Notes on a minibinder for a Xanthomonas citri kinase domain protein

The starting design was a helical minibinder of 72 residues, modelled against a protein kinase domain-containing protein from Xanthomonas citri.

Target sequence: MMSAQLNLDLVAEQLCQQCGFEFKGLLGKGAFKSAYLSVHKSYPFALKIAAIAGDANRLVREADALKECSHASVAKLLQAFSYAHGTHHLWVVYEEYLGGGTLEARLKLGALPPAVVRALGVRLAEVLEHLESKRLVHRDIKPANIMFRDDRDPHPEVSPHFFLRDQALGG

Starting binder sequence: MSKKRKELLEKVKNVKNEEELREAKKILAEAIRKLTEAEKAGKTPVVKEWFELAPYTLDLQIAYPKIKKESQ

Folding the sequences together gives this model.
Amino acid sequence: MMSAQLNLDLVAEQLCQQCGFEFKGLLGKGAFKSAYLSVHKSYPFALKIAAIAGDANRLVREADALKECSHASVAKLLQAFSYAHGTHHLWVVYEEYLGGGTLEARLKLGALPPAVVRALGVRLAEVLEHLESKRLVHRDIKPANIMFRDDRDPHPEVSPHFFLRDQALGG
Amino acid sequence: MSKKRKELLEKVKNVKNEEELREAKKILAEAIRKLTEAEKAGKTPVVKEWFELAPYTLDLQIAYPKIKKESQ
């Protein structure tokens, strides 16, 4: 191998091939991280890959803490690990897939019913209290990081189900 | 990963009751612990073993809710 140019799409496809997962496609892409939809035996999950600088010790501590988070509104961390890929150090995460889209996307369709807003507020407070009890602080709470489990319509109903996705947590 | 450990991990694929679930969790936890220790020690080629372990991690996630519903 003459040059180690990083292509996260290829890394994800190769990982799925080697693990026996079905690669379904890109969920989101940033400068140094990407998320992909993958399937194992009809179970969809999010495969997240990030290039990192330095060691993975902080990320390992955050992953360990997230594995202890059992709150229904926190996306479940299934596994996380790091490895060297050429000249890059990669962080890989398997996470519960939430197929109902983001709060950001829902807000573009119009205002949410007051009952849904109140339920979201209660759930977010519960999540923050739970994370605080584990000595974690979520550093990126925004509508783009609040996900619904499925696309069942919460608009006329009072009881939305949601999960906090992007858990860039400090410990 | 040793042949013995691979044979033990095959038990994770078809967990059918609470006792087997408990054993599968122990098997998987030990495999993860060894890989994590090797990774912290900076040992090369743990990535292949992480890839081999990955489907077993997902198999347990698929099995867990089914077993808990049936045992209630």
């Amino acid at each position: 191998m003459m040059s180690a140019q990083l292509n996260l799409d290829l890394v994800a496809e190769q990982l799925c091939q080697q693990c026996g997962f079905e690669f379904k496609g890109l969920l989101g892409k940033g400068a140094f991280k990407s998320a992909y939809l993958s399937v194992h035996k009809s179970y969809p999950f999010a495969l997240k890959i990030a290039a990192i600088a330095g060691d993975a010790n902080r990320l390992v501590r955050e992953a360990d803490a997230l594995k202890e988070c059992s709150h229904a509104s926190v996306a479940k961390l299934l596994q996380a690990f790091s490895y060297a890929h050429g000249t890059h150090h990669l962080w890989v995460v398997y996470e519960e897939y939430l197929g109902g889209g983001t709060l950001e996307a829902r807000l573009k369709l119009g205002a949410l019913p007051p009952a849904v807003v109140r339920a979201l507020g209660v759930r977010l407070a519960e999540v923050l209290e739970h994370l605080e009890s584990k000595r974690l602080v979520h550093r990126d709470i925004k509508p783009a990081n609040i996900m619904f489990r499925d696309d069942r319509d919460p608009h006329p109903e009072v009881s939305p189900h949601f999960f906090l996705r992007d858990q860039a947590l400090g410990g | 990963m040793s042949k013995k450990r691979k044979e033990l991990l095959e038990k994770v694929k078809n967990v059918k009751n609470e006792e087997e679930l408990r054993e599968a969790k122990k098997i998987l936890a030990e495999a993860i612990r060894k890989l994590t220790e090797a990774e912290k020690a900076g040992k090369t080629p743990v990535v292949k073993e992480w890839f081999e372990l990955a489907p077993y991690t997902l198999d347990l996630q698929i099995a867990y809710p089914k077993i808990k519903k049936e045992s209630q």

The binder lay with its third helix across the target. At one end, binder Val47, Trp50 and Phe51 covered a patch formed by the target's Leu15, Gln18, Cys19, Gln79, Phe81 and Tyr83. In the middle, Ala54, Pro55 and Leu58 gathered around target Phe21. Farther along, Asp59, Gln61 and Ile62 met the target's His40, Lys41, Tyr43, Lys76 and Leu78.

All structures and outcomes here were computed by prediction, and none was measured. Each candidate carried swaps in the binder and was compared with the incumbent, the best design up to that point.

Candidate 1. Phenylalanine 51 to serine and alanine 54 to proline had a negative predicted effect. No reliable pose emerged. Phe51 had spanned the target's Leu15, Gln18, Cys19, Phe81 and Tyr83, most of which serine could hardly reach. Proline may also have distorted the helix where Ala54 had rested on target Cys19, Phe21 and Tyr94.

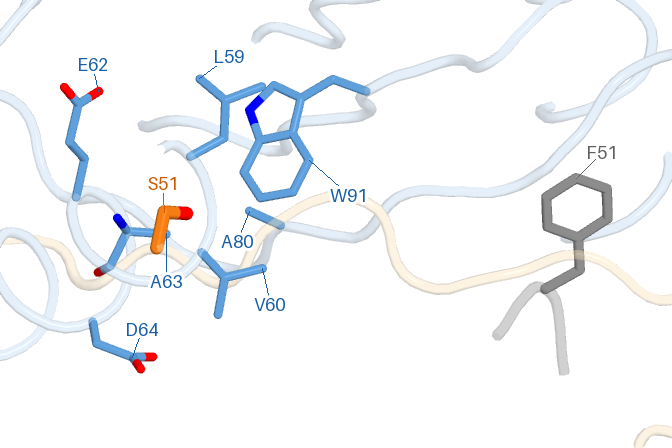
Phenylalanine 51 to serine, overlaid on the earlier pose, with the old side chain gray, the new one orange and target residues including Val60, Ala80 and Trp91 blue. These views use one predicted model apiece and draw its polar contacts as dashes; the discussion ignores those that don't recur across predictions.

Candidate 2. With tryptophan 50 to isoleucine and proline 55 to tyrosine, predicted affinity was much lower. The binder could not be placed with confidence. Isoleucine lacked the broad ring that had covered target Gln79 and Phe81, and tyrosine may have been too bulky for Pro55's place against target Phe21.

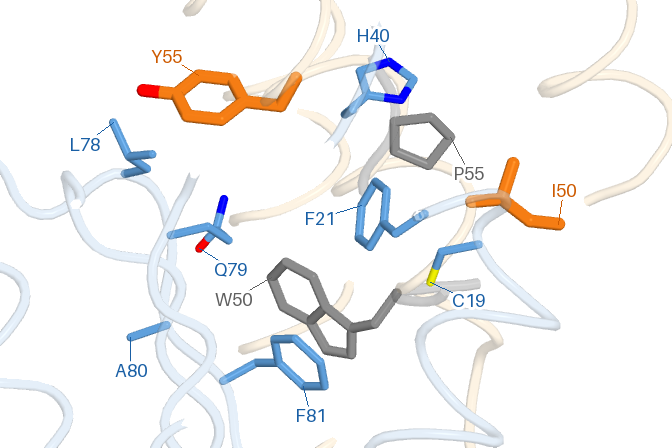
Tryptophan 50 to isoleucine and proline 55 to tyrosine, overlaid on the earlier pose near target Phe21, His40, Gln79 and Phe81.

Candidate 3. Phenylalanine 51 to methionine, leucine 58 to phenylalanine and isoleucine 62 to glutamine underperformed badly in silico. There was no dependable pose to inspect. Leu58 had nestled among target Phe21, His40, Tyr43 and Phe45, where a ring might have been cramped, but the swaps at 51 and 62 also altered packing residues.

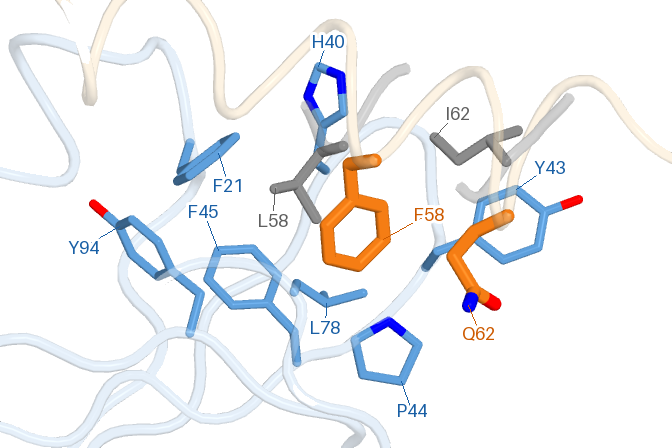
Leucine 58 to phenylalanine and isoleucine 62 to glutamine, with target Phe21, His40, Tyr43 and Phe45.

Candidate 4. After phenylalanine 51 to asparagine and leucine 58 to isoleucine, the modelled interface improved greatly. Asn51 covered less surface than the ring had, but hydrogen-bonded to target Gln18 and stayed against Cys19. Ile58 kept leucine's aromatic neighbours and also reached target Leu78. Elsewhere, binder Lys40 gained a salt bridge to target Asp64. A well-placed amide and a better-fitting branched side chain could each have contributed. This became the incumbent.

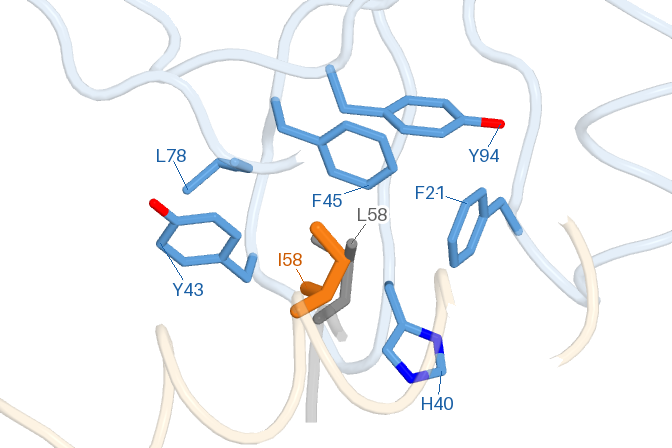
Leucine 58 to isoleucine, among target Phe21, His40, Tyr43, Phe45 and Leu78.

Candidate 5. Glutamate 39 to glutamine and proline 65 to lysine gave higher predicted affinity. In the second helix, Glu39 had only grazed the target, whereas Gln39 hydrogen-bonded to the backbone of target Ser82. Pro65 had lacked a steady partner, and Lys65 formed a salt bridge with target Glu96, despite the nearby positive charge of Arg149. The new links at the edges apparently outweighed losing the bridge to Asp64. Both swaps were carried forward.

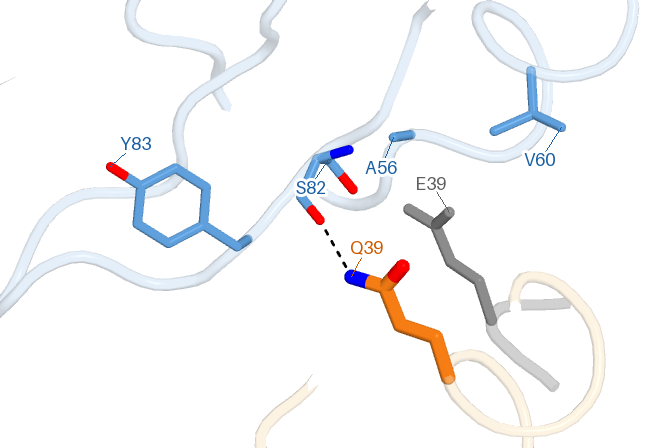
Glutamate 39 to glutamine, beside target Val60, Ser82 and Tyr83.

Candidate 6. The predicted effect of threonine 57 to leucine and glutamine 61 to methionine was strongly negative. Thr57 had hydrogen-bonded to target Gln79 and touched Leu78, while leucine only leaned on Gln79. Met61 stayed against Leu78 but lost glutamine's packing and hydrogen bond with target Tyr43. The greasier pair seemed to give up polar bonds without better packing in return.

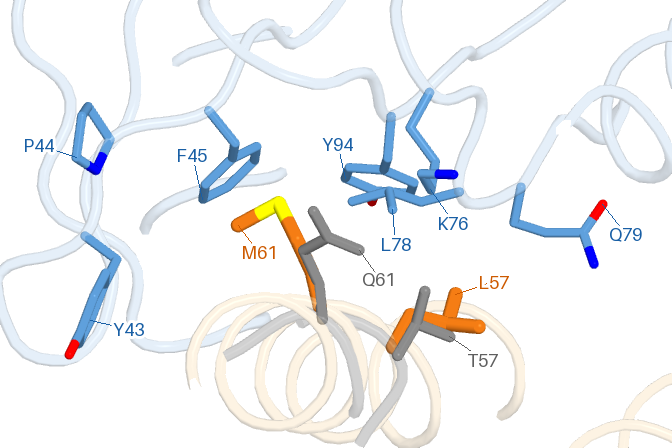
Threonine 57 to leucine and glutamine 61 to methionine, with target Tyr43, Leu78 and Gln79.

Candidate 7. Proline 55 to alanine and glutamine 61 to asparagine lowered predicted affinity. Ala55 still touched target Phe21. Asn61 hydrogen-bonded to target Tyr43 and Lys76 but no longer met Leu78, perhaps because it was one carbon shorter. Binder Ala54 also lost contact with Phe21.

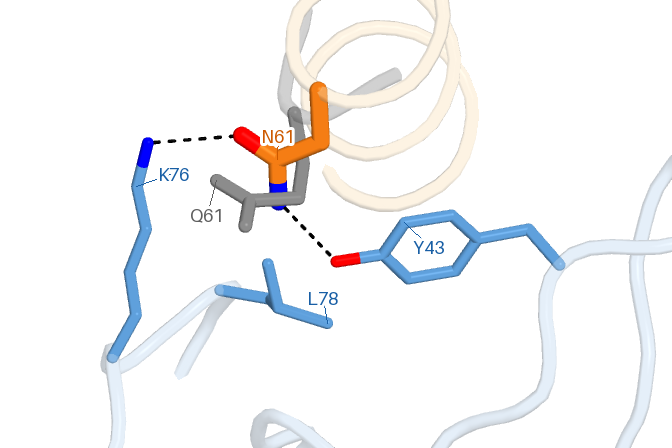
Glutamine 61 to asparagine, with target Tyr43, Lys76 and Leu78.

Candidate 8. Proline 55 to alanine, paired with aspartate 59 to glutamate, left predicted affinity about level, and the incumbent stayed. Ala55 touched target Cys19 and Phe21. Glu59 preserved aspartate's hydrogen bond to target His40 and its salt bridge to Lys41. The tolerance of Ala55 here suggested that Asn61 had been the costlier swap in candidate 7.

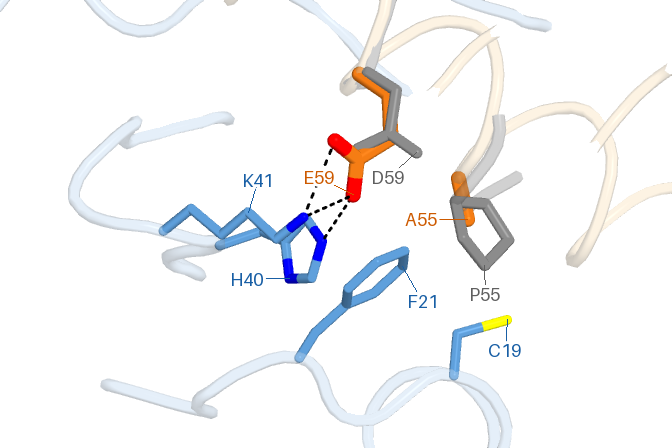
Proline 55 to alanine and aspartate 59 to glutamate, with target Cys19, Phe21, His40 and Lys41.

Candidate 9. With threonine 57 to leucine and lysine 65 to tyrosine, the modelled interface deteriorated. Leu57 again lacked the contact with target Leu78 and the hydrogen bond to Gln79. Tyr65 lay against target Tyr43 and replaced the Glu96 salt bridge with a hydrogen bond, while binder Gln61 lost its bond to Tyr43. Either swap could have been responsible.

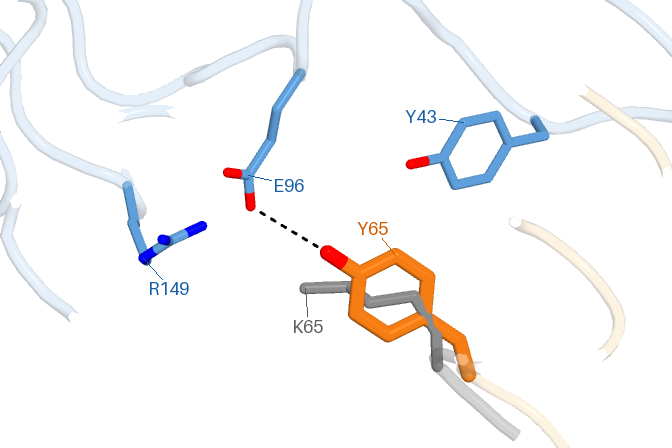
Lysine 65 to tyrosine, with target Tyr43, Glu96 and Arg149.

Candidate 10. Lysine 13 to threonine and aspartate 59 to glycine had an essentially neutral predicted effect and were not kept. Position 13, in the first helix, had no steady target contact either way. Glycine gave up both of Asp59's links, to target His40 and Lys41, so these probably contributed little. Exposed charge pairs often do, since water competes for both partners.

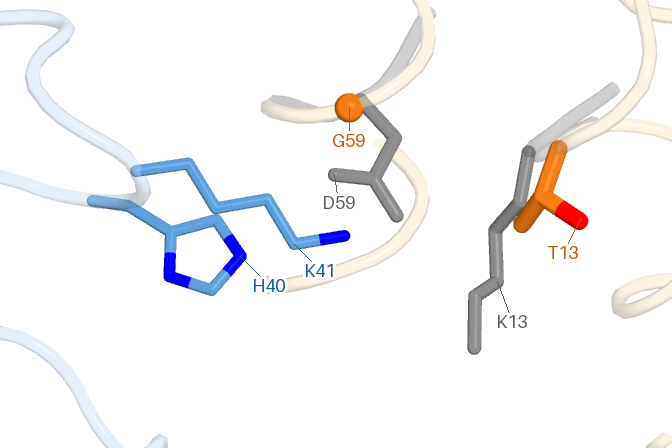
Aspartate 59 to glycine and lysine 13 to threonine, in a view that includes target His40 and Lys41.

Candidate 11. Predicted affinity fell steeply with alanine 54 to arginine and aspartate 59 to glutamate. The pose became uncertain. Since Glu59 had been tolerated in candidate 8, suspicion fell on Arg54, a long charged side chain in the space where a methyl group had met target Phe21 and Tyr94.

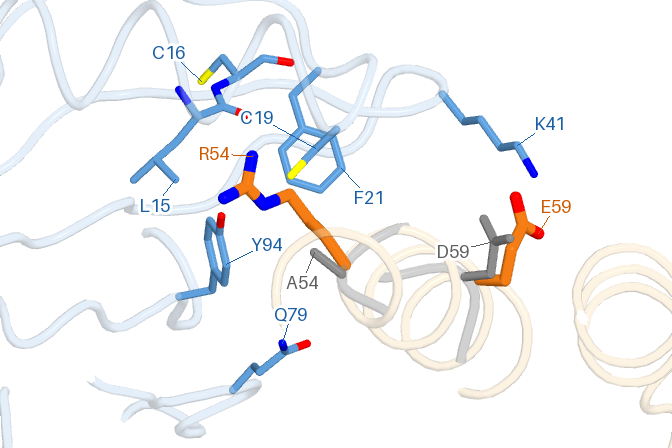
Alanine 54 to arginine and aspartate 59 to glutamate, overlaid on the earlier pose near target Cys19, Phe21, Lys41 and Tyr94.

Candidate 12. Valine 47 to isoleucine and leucine 53 to histidine performed much like the incumbent in silico and were set aside. Ile47 extended valine's contact with target Tyr83 to Leu15 and Phe81, while position 53 merely brushed target Gln79 before and after. The extra hydrophobic coverage brought no evident benefit.

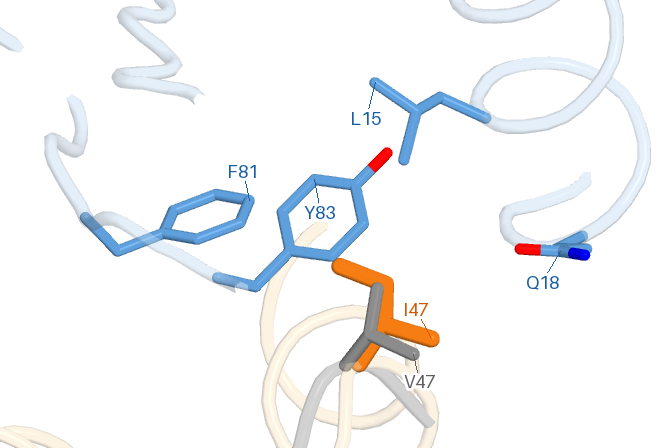
Valine 47 to isoleucine, with target Leu15, Gln18, Phe81 and Tyr83.

Candidate 13. Asparagine 51 to glutamine and isoleucine 58 to phenylalanine made the modelled interface deteriorate sharply. Yet Gln51 added hydrogen bonds to target Tyr94 and the Leu15 backbone, and Phe58 added packing on target Tyr43, Leu78 and Tyr94. These contacts did not explain the result. The larger side chains may have displaced the helix, as binder Thr57 lost packing on Gln79 and Gln61 lost its bond to Tyr43.

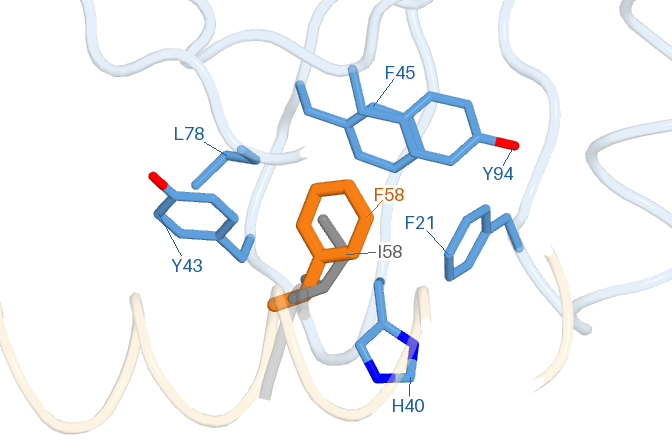
Isoleucine 58 to phenylalanine, among target Phe21, Tyr43, Phe45, Leu78 and Tyr94.

Candidate 14. For tryptophan 50 to isoleucine and isoleucine 58 to tyrosine, the predicted effect was severely negative. No trustworthy pose was found. The candidate removed the ring covering target Gln79 and Phe81 and introduced one beside target Phe21, His40 and Phe45. Both kinds of change had accompanied earlier losses, so neither could be singled out.

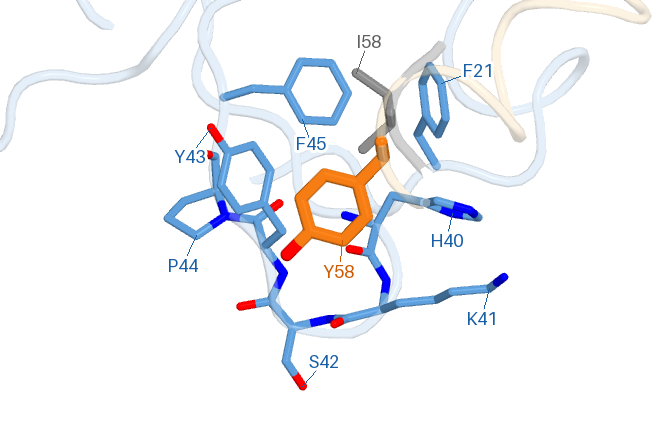
Isoleucine 58 to tyrosine, overlaid on the earlier pose near target Phe21, His40, Tyr43 and Phe45.

Candidate 15. Isoleucine 32 to alanine, tryptophan 50 to arginine and alanine 54 to tyrosine underperformed in silico. Position 32, in the second helix, remained marginal. Arg50 lay on target Phe81 and Tyr83 but left Gln79. Tyr54 reached Gln79 and Phe81 and kept Tyr94, but lost Phe21. The tyrosine may have partly filled the space left by tryptophan, without restoring the fit.

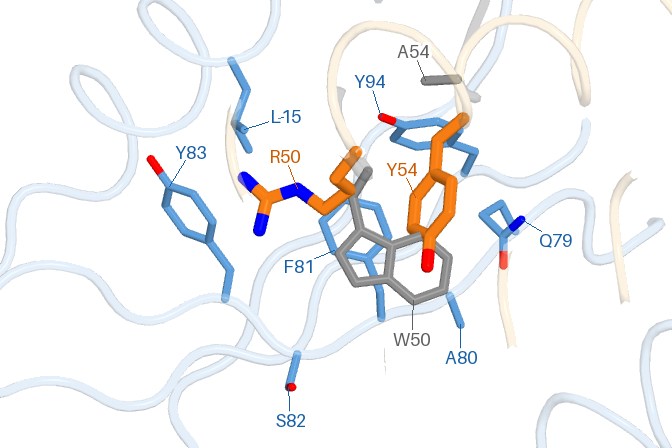
Tryptophan 50 to arginine and alanine 54 to tyrosine, with target Gln79, Phe81, Tyr83 and Tyr94.

Candidate 16. Asparagine 51 to aspartate and isoleucine 58 to phenylalanine gave far lower predicted affinity. The binder had no well-defined placement. Aspartate put a charge beside target Gln18 and Cys19 and could not donate a hydrogen bond as the amide could. Phe58 again accompanied a large loss, which suggested crowding near target Phe21 and Phe45.

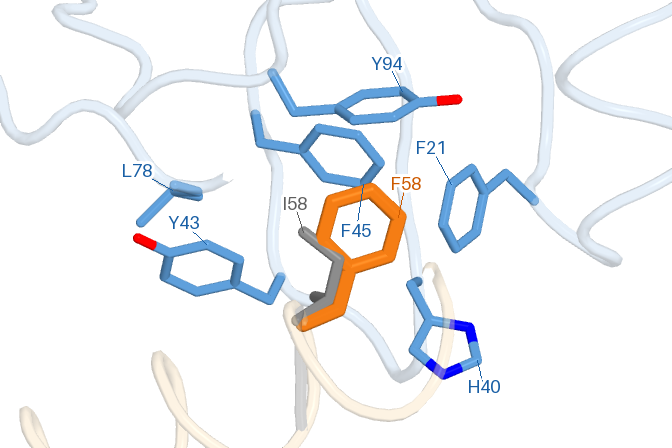
Isoleucine 58 to phenylalanine, overlaid on the earlier pose near target Phe21, His40, Tyr43 and Phe45.

Candidate 17. Asparagine 14 to lysine, valine 47 to asparagine and threonine 57 to isoleucine outperformed the incumbent in silico. Position 14, in the first helix, stayed clear of the target. Asn47 kept the Tyr83 contact and added a hydrogen bond to the backbone of target Ala84, and binder Asn51 gained one to Tyr83. Ile57 gave up the bond to Gln79 but packed against target Leu78, Gln79 and Tyr94. Unlike leucine, isoleucine branches at the same carbon as threonine, which may have preserved the fit. All three swaps entered the incumbent, their separate shares unknown.

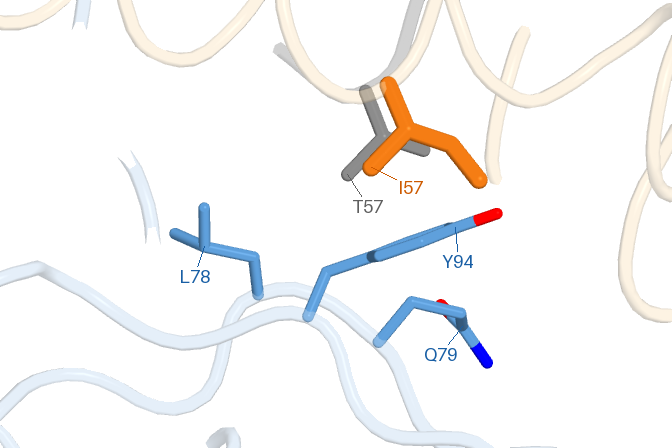
Threonine 57 to isoleucine, with target Leu78, Gln79 and Tyr94.

Candidate 18. With lysine 40 to arginine, tryptophan 50 to arginine and isoleucine 57 to methionine, predicted affinity was markedly lower. Binder Arg40 hydrogen-bonded to target Asn57, which lysine had only skimmed, and Met57 reached onward to target Phe21 and Phe45. However, Arg50 touched only Phe81, and binder Asn51 lost its hold on Tyr83. Removing tryptophan was a plausible cause, though the swaps were not separated.

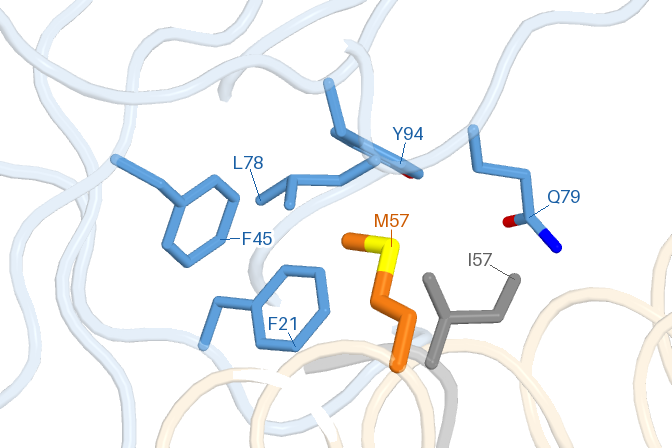
Isoleucine 57 to methionine, with target Phe21, Phe45, Leu78, Gln79 and Tyr94.

The best design overall was candidate 17, which far outperformed the start in silico and had a confidently predicted interface. It differed from the start by Lys14, Gln39, Asn47, Asn51, Ile57, Ile58 and Lys65.

Final binder sequence: MSKKRKELLEKVKKVKNEEELREAKKILAEAIRKLTEAQKAGKTPVNKEWNELAPYIIDLQIAYKKIKKESQ

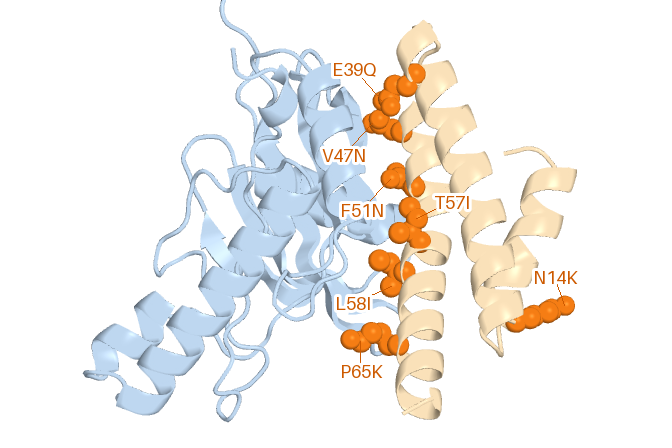
The whole final complex, with the target pale blue, the binder pale orange and the side chains that differ from the start as orange spheres.

For this target, the predictions favored a closely fitted hydrophobic centre on the binder's third helix. This meant tryptophan at 50 over target Gln79 and Phe81, alanine at 54 against Phe21 and Tyr94, and a small residue at 55. Isoleucine was favored at 57, beside target Leu78 and Tyr94, and at 58, among Phe21, His40, Tyr43 and Phe45.

Around that centre, they favored polar groups of the right reach: glutamine at 39 and asparagine at 47 for the target backbone at Ser82 and Ala84, asparagine at 51 for Gln18 and Tyr83, glutamine at 61 for Tyr43 and Leu78, and lysine at 65 for Glu96. The acid at binder position 59 appeared dispensable.

The predictions disfavored every candidate that replaced Trp50, Ala54 or Gln61, put an aromatic ring at 55 or 58, or placed leucine or methionine at 57. Near matches for Asn51 also appeared only in losing candidates. Because swaps always came in groups, these preferences remained inferences, and side chains that touched more of the target were no guarantee of higher predicted affinity.